# Shaping a minibinder for an SGNH/GDSL hydrolase family protein

A glutamine sits in a loop of the target, where several helices of a 66-residue minibinder converge on it. The target is an SGNH/GDSL hydrolase family protein from Pseudomonadota, and the sequence here may be a single domain of it.

Target: MPMKRVVALLAILAATPAEAVDYRWVVGTGQGSVEASIRNNSGGNFIIFCGSGTDELRSGIILEGVADTAPKQKPLDVQVVVDGKSFPFSVTGGYGPTEARGARFTLQNLAEALLASRAADFTIEYPSLDKSERYSLLNVRDALKEKKGTIVTPCL

Starting binder: SVPEELSRLLKQVEDDPVLMRAFWRFKREKPATDPEFARFAKSGDPADRLIFLRGFLEVEAARRAQ

That glutamine is Gln31. The target site also includes a hydrophobic strand surface (Ile47, Phe49, Ile62, Tyr95), an acidic pair (Glu64, Asp68) and a loop carrying Arg58.

Each candidate makes its replacements in the binder, starting from the best design so far, and is compared with that design. All structures, and every gain, loss or tie, come from computation rather than measurement.

## Arg49→Glu

Arg49, in helix 4, lies against target Gln31 and Gly32 and hydrogen-bonds to the Gln31 backbone. What does reversing its charge do?

Result: Predicted affinity falls sharply, and no reliable binding pose emerges. Glutamate probably cannot stand in for arginine as a hydrogen-bond donor.

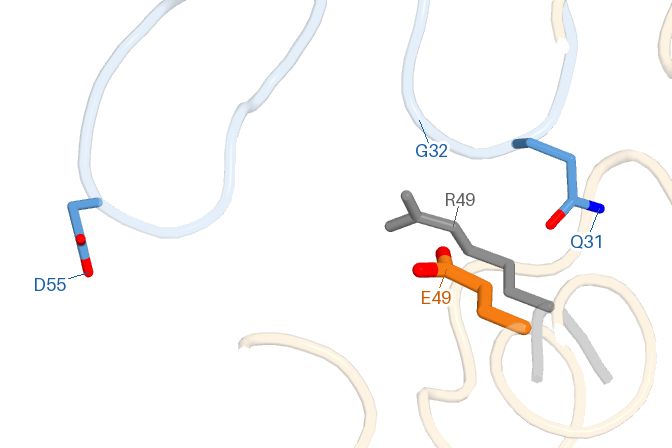
Arg49→Glu, with the old side chain gray, the new one orange, and target Gln31, Gly32 and Asp55 blue. In every panel, a dashed line is a polar contact in that particular model; the text counts only contacts that most of the models share.

## Phe52→Gln

Phe52, also in helix 4, rests against target Gln31. How does a polar side chain fare here?

Result: The candidate comes out far behind in the prediction, with its placement uncertain. The flat ring may give Gln31 a surface that a flexible amide cannot.

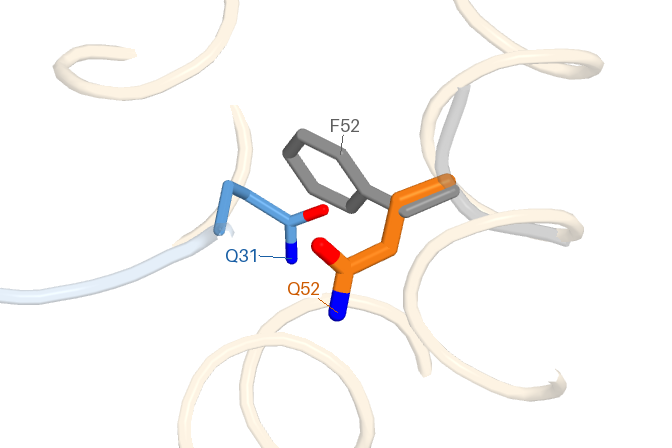
Phe52→Gln beside target Gln31, with the variant superimposed on the earlier pose.

## Met20→Ala and Arg21→Tyr

In helix 2, Met20 touches target Phe49 and Tyr95. Arg21 forms salt bridges with target Glu64 and Asp68 and hydrogen-bonds to the Leu63 backbone. What happens when both change?

Result: The pair is computed to be strongly unfavorable, and no dependable pose is found. Lost hydrophobic contact or the bulk of tyrosine could be responsible, but the effects cannot be separated.

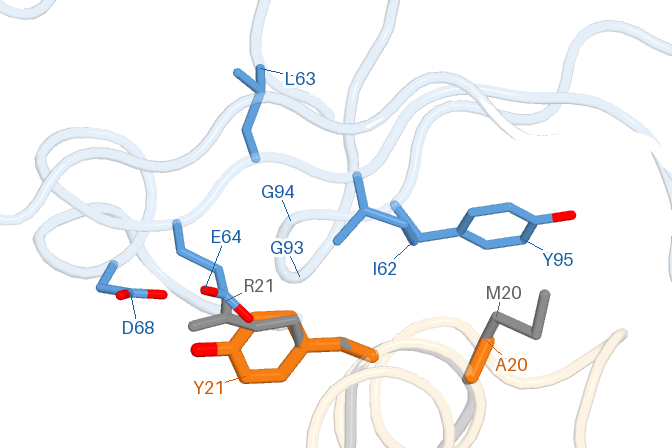
Met20→Ala and Arg21→Tyr overlaid on the earlier pose, near target Leu63, Glu64, Asp68 and Tyr95.

## Pro17→His and Phe23→Met

Pro17, early in helix 2, sits against target Thr92 and Tyr95, while Phe23, further along, has no consistent target contact. Do histidine and methionine suit these spots?

Result: Predicted affinity drops steeply. The complex is too uncertain to read contacts from, and neither replacement can be blamed alone.

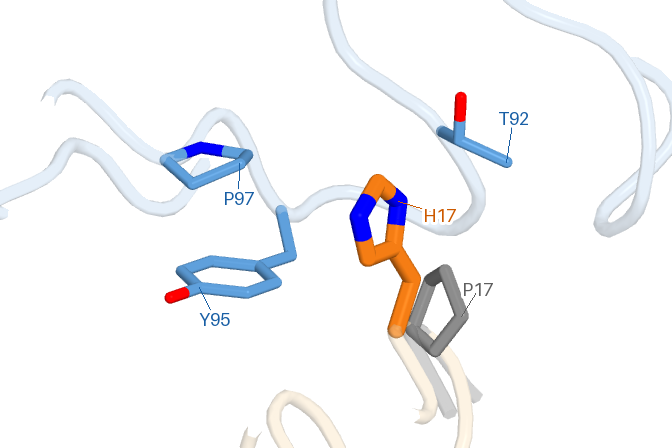
Pro17→His near target Thr92, Tyr95 and Pro97.

## Pro17→Arg

What if only Pro17 changes, offering target Thr92 and Tyr95 a long, charged side chain?

Result: This candidate comes out behind in the prediction, without a well-defined pose. Proline's compact ring may fit against the tyrosine better, and it may also help define the start of the helix.

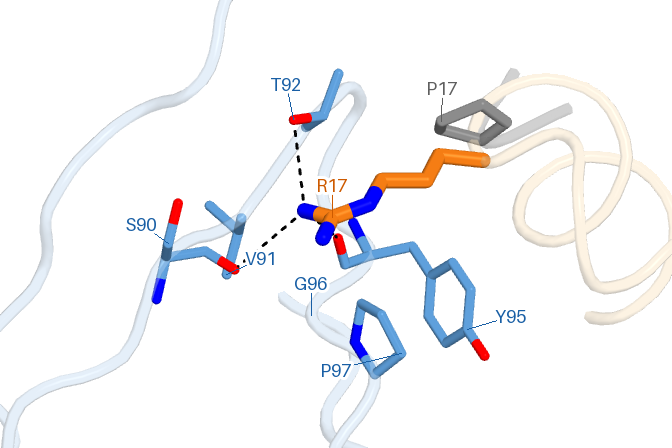
Pro17→Arg among target residues including Thr92, Tyr95 and Pro97.

## Phe40→Leu

Phe40, in helix 3, hydrogen-bonds to target Gln31 through its backbone. Does a smaller hydrophobic side chain make a difference?

Result: Predicted affinity rises, and Leu40 is carried forward. The backbone bond persists, and binder Ala41 now bonds backbone to backbone with Gln31. Binder Asp15 gains a salt bridge to target Arg58, though binder Lys11 brings a like charge near that arginine. Leucine probably acts indirectly, by adjusting how the helices settle.

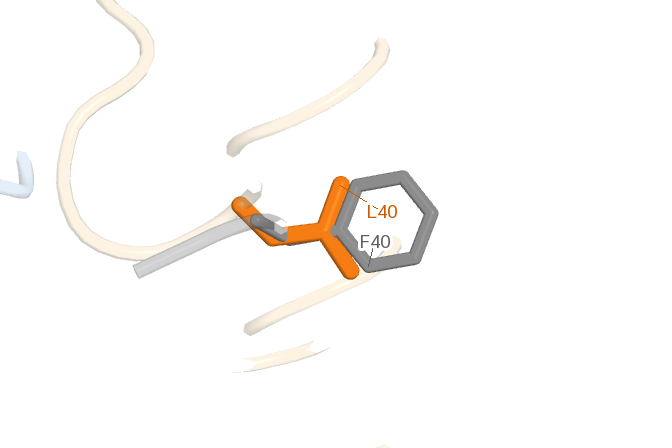
Phe40→Leu, with no target residue near enough to be shown.

## Phe23→Tyr

Phe23 makes no lasting contact with the target. What does adding a hydroxyl to its ring do?

Result: The replacement is computed to be unfavorable. Tyr23 only grazes target Gln31, which does little to explain the decline.

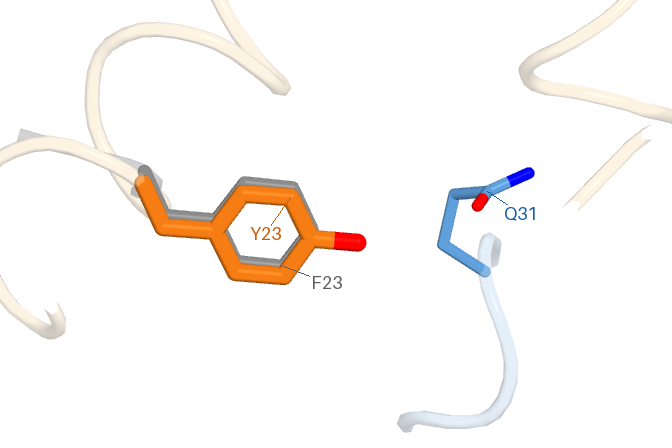
Phe23→Tyr near target Gln31.

## Trp24→Ala

Trp24, in helix 2, lies across target Glu35, Ile47 and Ile62 and hydrogen-bonds to Glu35. How does the design respond to trimming it to a methyl group?

Result: Predicted affinity falls a long way. Ala24 just brushes Ile62, and binder Lys27 picks up a hydrogen bond to target Ser33. Removing the indole likely leaves the hydrophobic strand surface poorly covered.

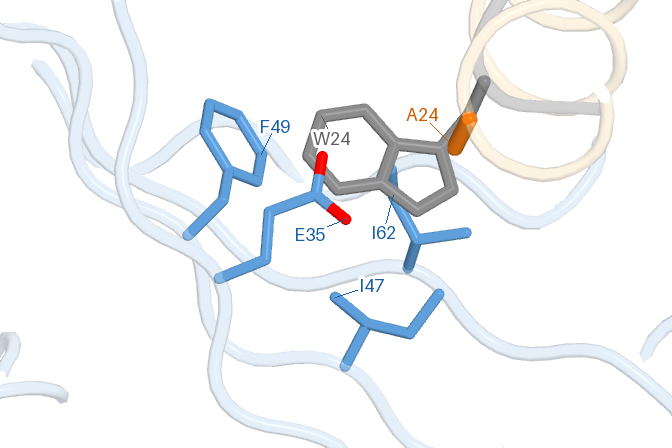
Trp24→Ala with target Glu35, Ile47, Phe49 and Ile62.

## Glu14→Asp

Glu14, in helix 1, leans on target Arg58 and forms a salt bridge with it. What about the same charge on a shorter side chain?

Result: The prediction puts this candidate far behind. Asp14 keeps both interactions, while neighboring Asp15 loses its bridge to Arg58. That hardly explains so large a drop, and aspartate's weaker preference for helices may contribute.

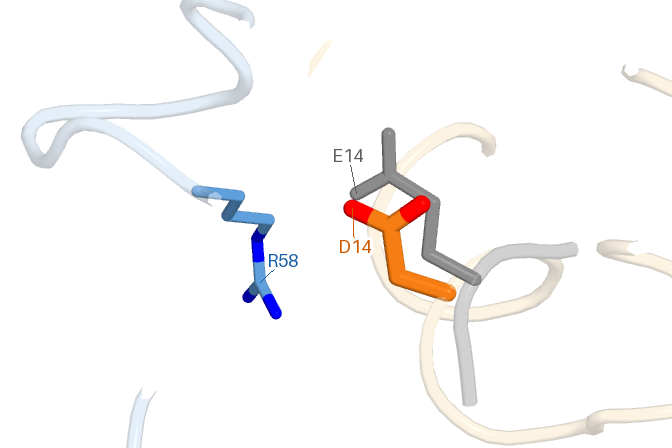
Glu14→Asp beside target Arg58.

## Arg21→Thr

Arg21 pairs with target Glu64 and Asp68 and, in the best design so far, hydrogen-bonds to the backbones of target Leu63 and Gly93. How does a short, neutral residue compare?

Result: The replacement is computed to be favorable, and Thr21 joins Leu40 in the best design so far. Of those contacts, only the Gly93 bond remains. Binder Lys11 no longer sits close to target Arg58, and the Asp15 bridge is lost. A small residue may simply fit better here, and exposed salt bridges often contribute little because water competes for the charges.

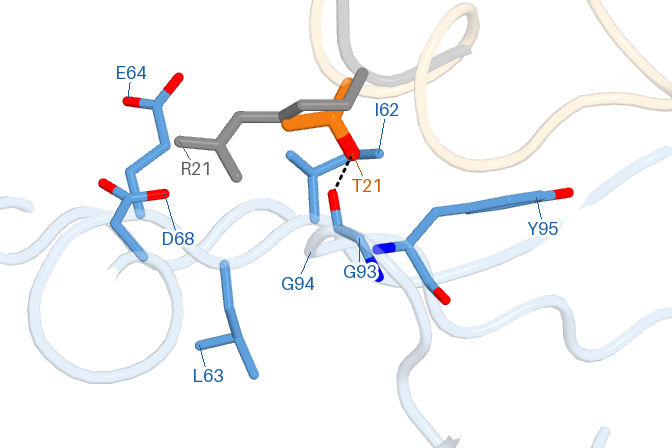
Arg21→Thr with target residues including Leu63, Glu64, Asp68 and Gly93.

## Thr21→Ala

Thr21 hydrogen-bonds to the backbone of target Gly93. Does it matter that alanine has no hydroxyl?

Result: Predicted affinity is essentially unchanged, so Thr21 stays. Ala21 nestles against target Gly94, and binder Glu14 gains contact with target Gly53. Small size seems to count for more than the hydrogen bond.

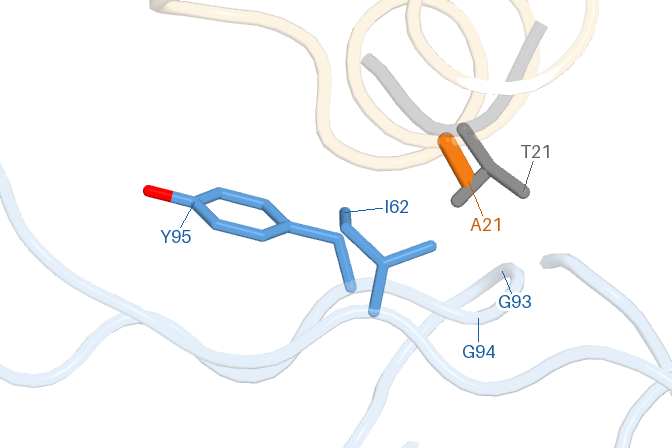
Thr21→Ala near target Ile62, Gly93, Gly94 and Tyr95.

## Arg49→Met

Arg49 still touches target Gln31 and bonds to its backbone. How does a long but uncharged side chain do?

Result: Methionine is computed to be highly unfavorable, leaving no trustworthy pose. Together with the glutamate candidate, this suggests that the site needs arginine's positive, hydrogen-bonding tip.

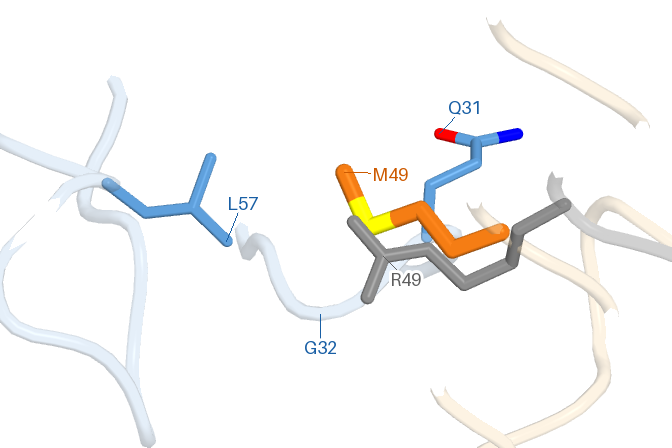
Arg49→Met with target Gln31, Gly32 and Leu57.

## Arg25→His

In the best design so far, Arg25 of helix 2 forms salt bridges with target Glu64 and Asp68. What follows when histidine takes its place?

Result: A large fall in predicted affinity. His25 touches and hydrogen-bonds to Glu64, but the bridges are gone, and binder Trp24 loses contact with target Phe49. New bridges from binder Asp15 and Lys27 to target Arg58 and Glu35, respectively, do not compensate. Histidine is probably too short and too weakly charged for the acidic pair.

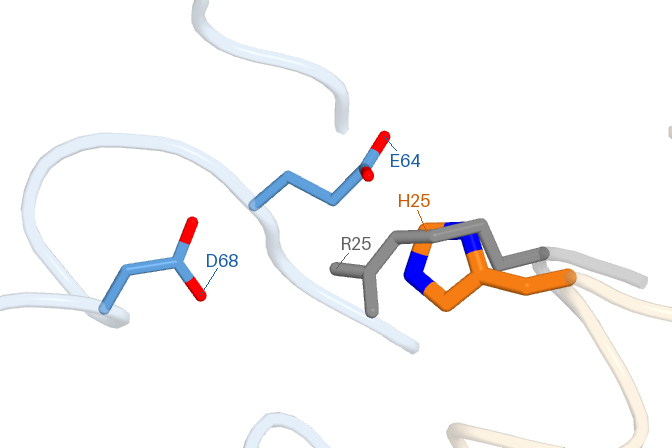
Arg25→His facing target Glu64 and Asp68.

## Leu10→Asp

Leu10, in helix 1, has no persistent target contact in the best design so far. What is the effect of an acid here?

Result: The candidate lands far behind in the prediction. Asp10 has no steady partner on the target either, while binder Trp24 trades its hydrogen bond to target Glu35 for simple contact. The interface offers little explanation, but a charge here may disturb the binder's own packing.

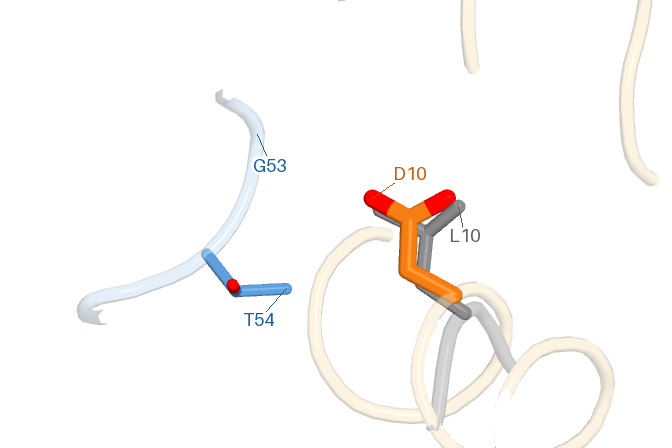
Leu10→Asp near target Gly53 and Thr54.

## Pro17→Val

Pro17 still meets target Thr92 and Tyr95. How does another small hydrophobic residue serve?

Result: Predicted affinity falls heavily, and the binder cannot be placed reliably. Since every candidate lacking this proline trails, its ring shape or backbone constraint probably matters beyond hydrophobicity.

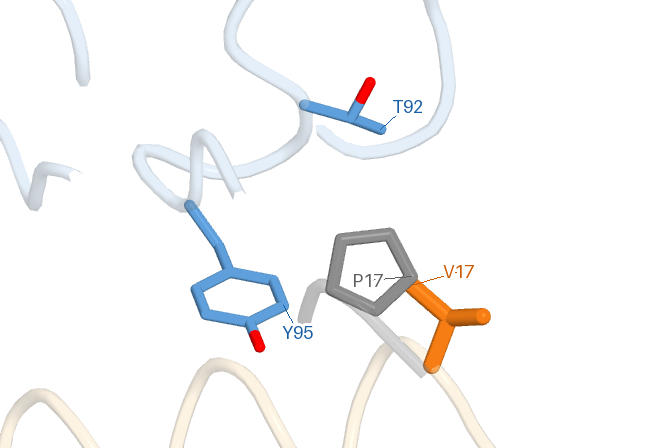
Pro17→Val beside target Thr92 and Tyr95.

## Glu14→Arg and Gly44→Asp

Glu14 pairs with target Arg58, while Gly44, in the loop between helices 3 and 4, has no regular target contact. What comes of reversing one charge and adding another?

Result: The pair comes out ahead in the prediction, and both replacements are kept. Arg14 forms a salt bridge with target Glu56 and lies against Leu57, although it is near the like-charged Arg58. Asp44 hydrogen-bonds to the backbones of target Gln31 and Gly32, and binder Ser43 gains a backbone-to-backbone bond with Gln31. Either set of contacts could account for the gain, as neither replacement is tested alone.

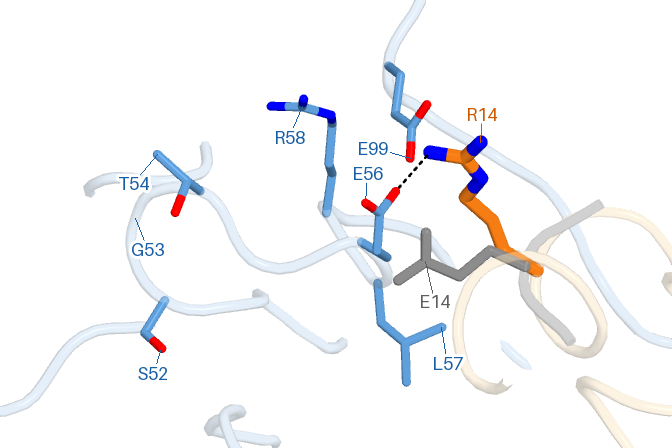
Glu14→Arg with target residues including Glu56, Leu57 and Arg58.

## Ala41→Arg and Asp45→Arg

Ala41, in helix 3, lightly skims target Thr29, Gly30 and Gln31, and the binder's loop residue Asp45 has no stable target contact. What do arginines at both positions bring?

Result: The prediction is about level, and neither is adopted. Arg41 bonds to the Thr29 backbone and forms a salt bridge with target Glu35, while Arg45 finds no steady partner. Binder Lys27 loses contact with Gln31, so gains and losses may cancel.

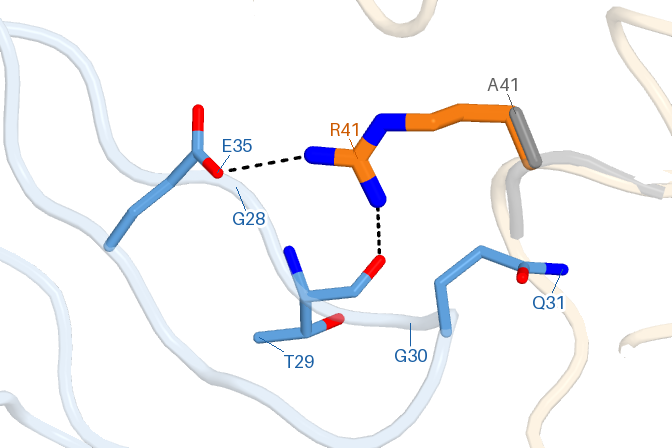
Ala41→Arg near target Thr29, Gly30, Gln31 and Glu35.

## Trp24→Gln and Asp44→Leu

Trp24 covers target Glu35, Ile47, Phe49 and Ile62, and Asp44 bonds to the backbones of target Gln31 and Gly32. What if the first turns polar and the second hydrophobic?

Result: The combination is computed to be very unfavorable. Gln24 reaches only Ile62, and Leu44 makes no sustained contact. The backbone pairing with Gln31 shifts from binder Ser43 to Ala41, and binder Arg28 comes near the like-charged target Arg39. Both replacements plausibly cost something, though their shares are unknown.

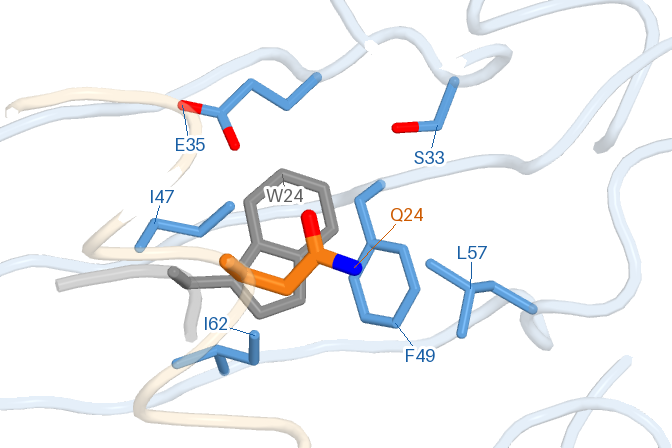
Trp24→Gln with target residues including Glu35, Ile47, Phe49 and Ile62.

## The final design

The best design overall carries Glu14→Arg, Arg21→Thr, Phe40→Leu and Gly44→Asp. Its predicted affinity is far above that of the starting binder, and its interface is modelled with confidence.

Final binder: SVPEELSRLLKQVRDDPVLMTAFWRFKREKPATDPEFARLAKSDDPADRLIFLRGFLEVEAARRAQ

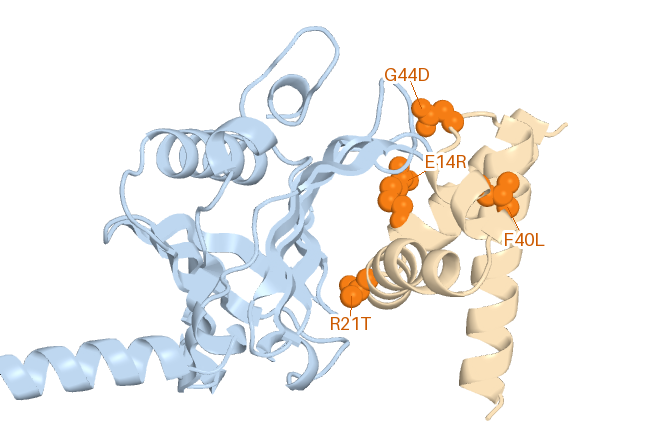
The whole final complex, with the target pale blue, the binder pale orange, and side chains that differ from the start as orange spheres.

## What this target wants

The predictions favor a binder that surrounds the target's Gln31 loop. Binder Arg49 bonds to the loop's backbone and, in the final design, pairs with target Asp55. Phe52 supplies an aromatic face, while Asp44 and the backbones of Leu40 and Ser43 add hydrogen bonds. Leucine is preferred to phenylalanine at position 40, probably for its effect within the binder.

Along helix 2, they favor proline at 17 against target Thr92 and Tyr95, and a large aromatic at 24 over the hydrophobic strands, with Met20 packed alongside. Position 21 does best with a small residue such as threonine or alanine, and position 25 with an arginine that reaches target Glu64 and Asp68. In helix 1, Arg14 facing target Glu56 is supported only in combination with Asp44.

The predictions argue against replacing binder Pro17 or Arg49, shrinking Trp24, making Phe52 polar or shortening Arg25 to histidine. They also disfavor aspartate at 10 or 14 and tyrosine at 23, so even a conservative replacement, or one at a position with no steady target contact, can lower predicted affinity.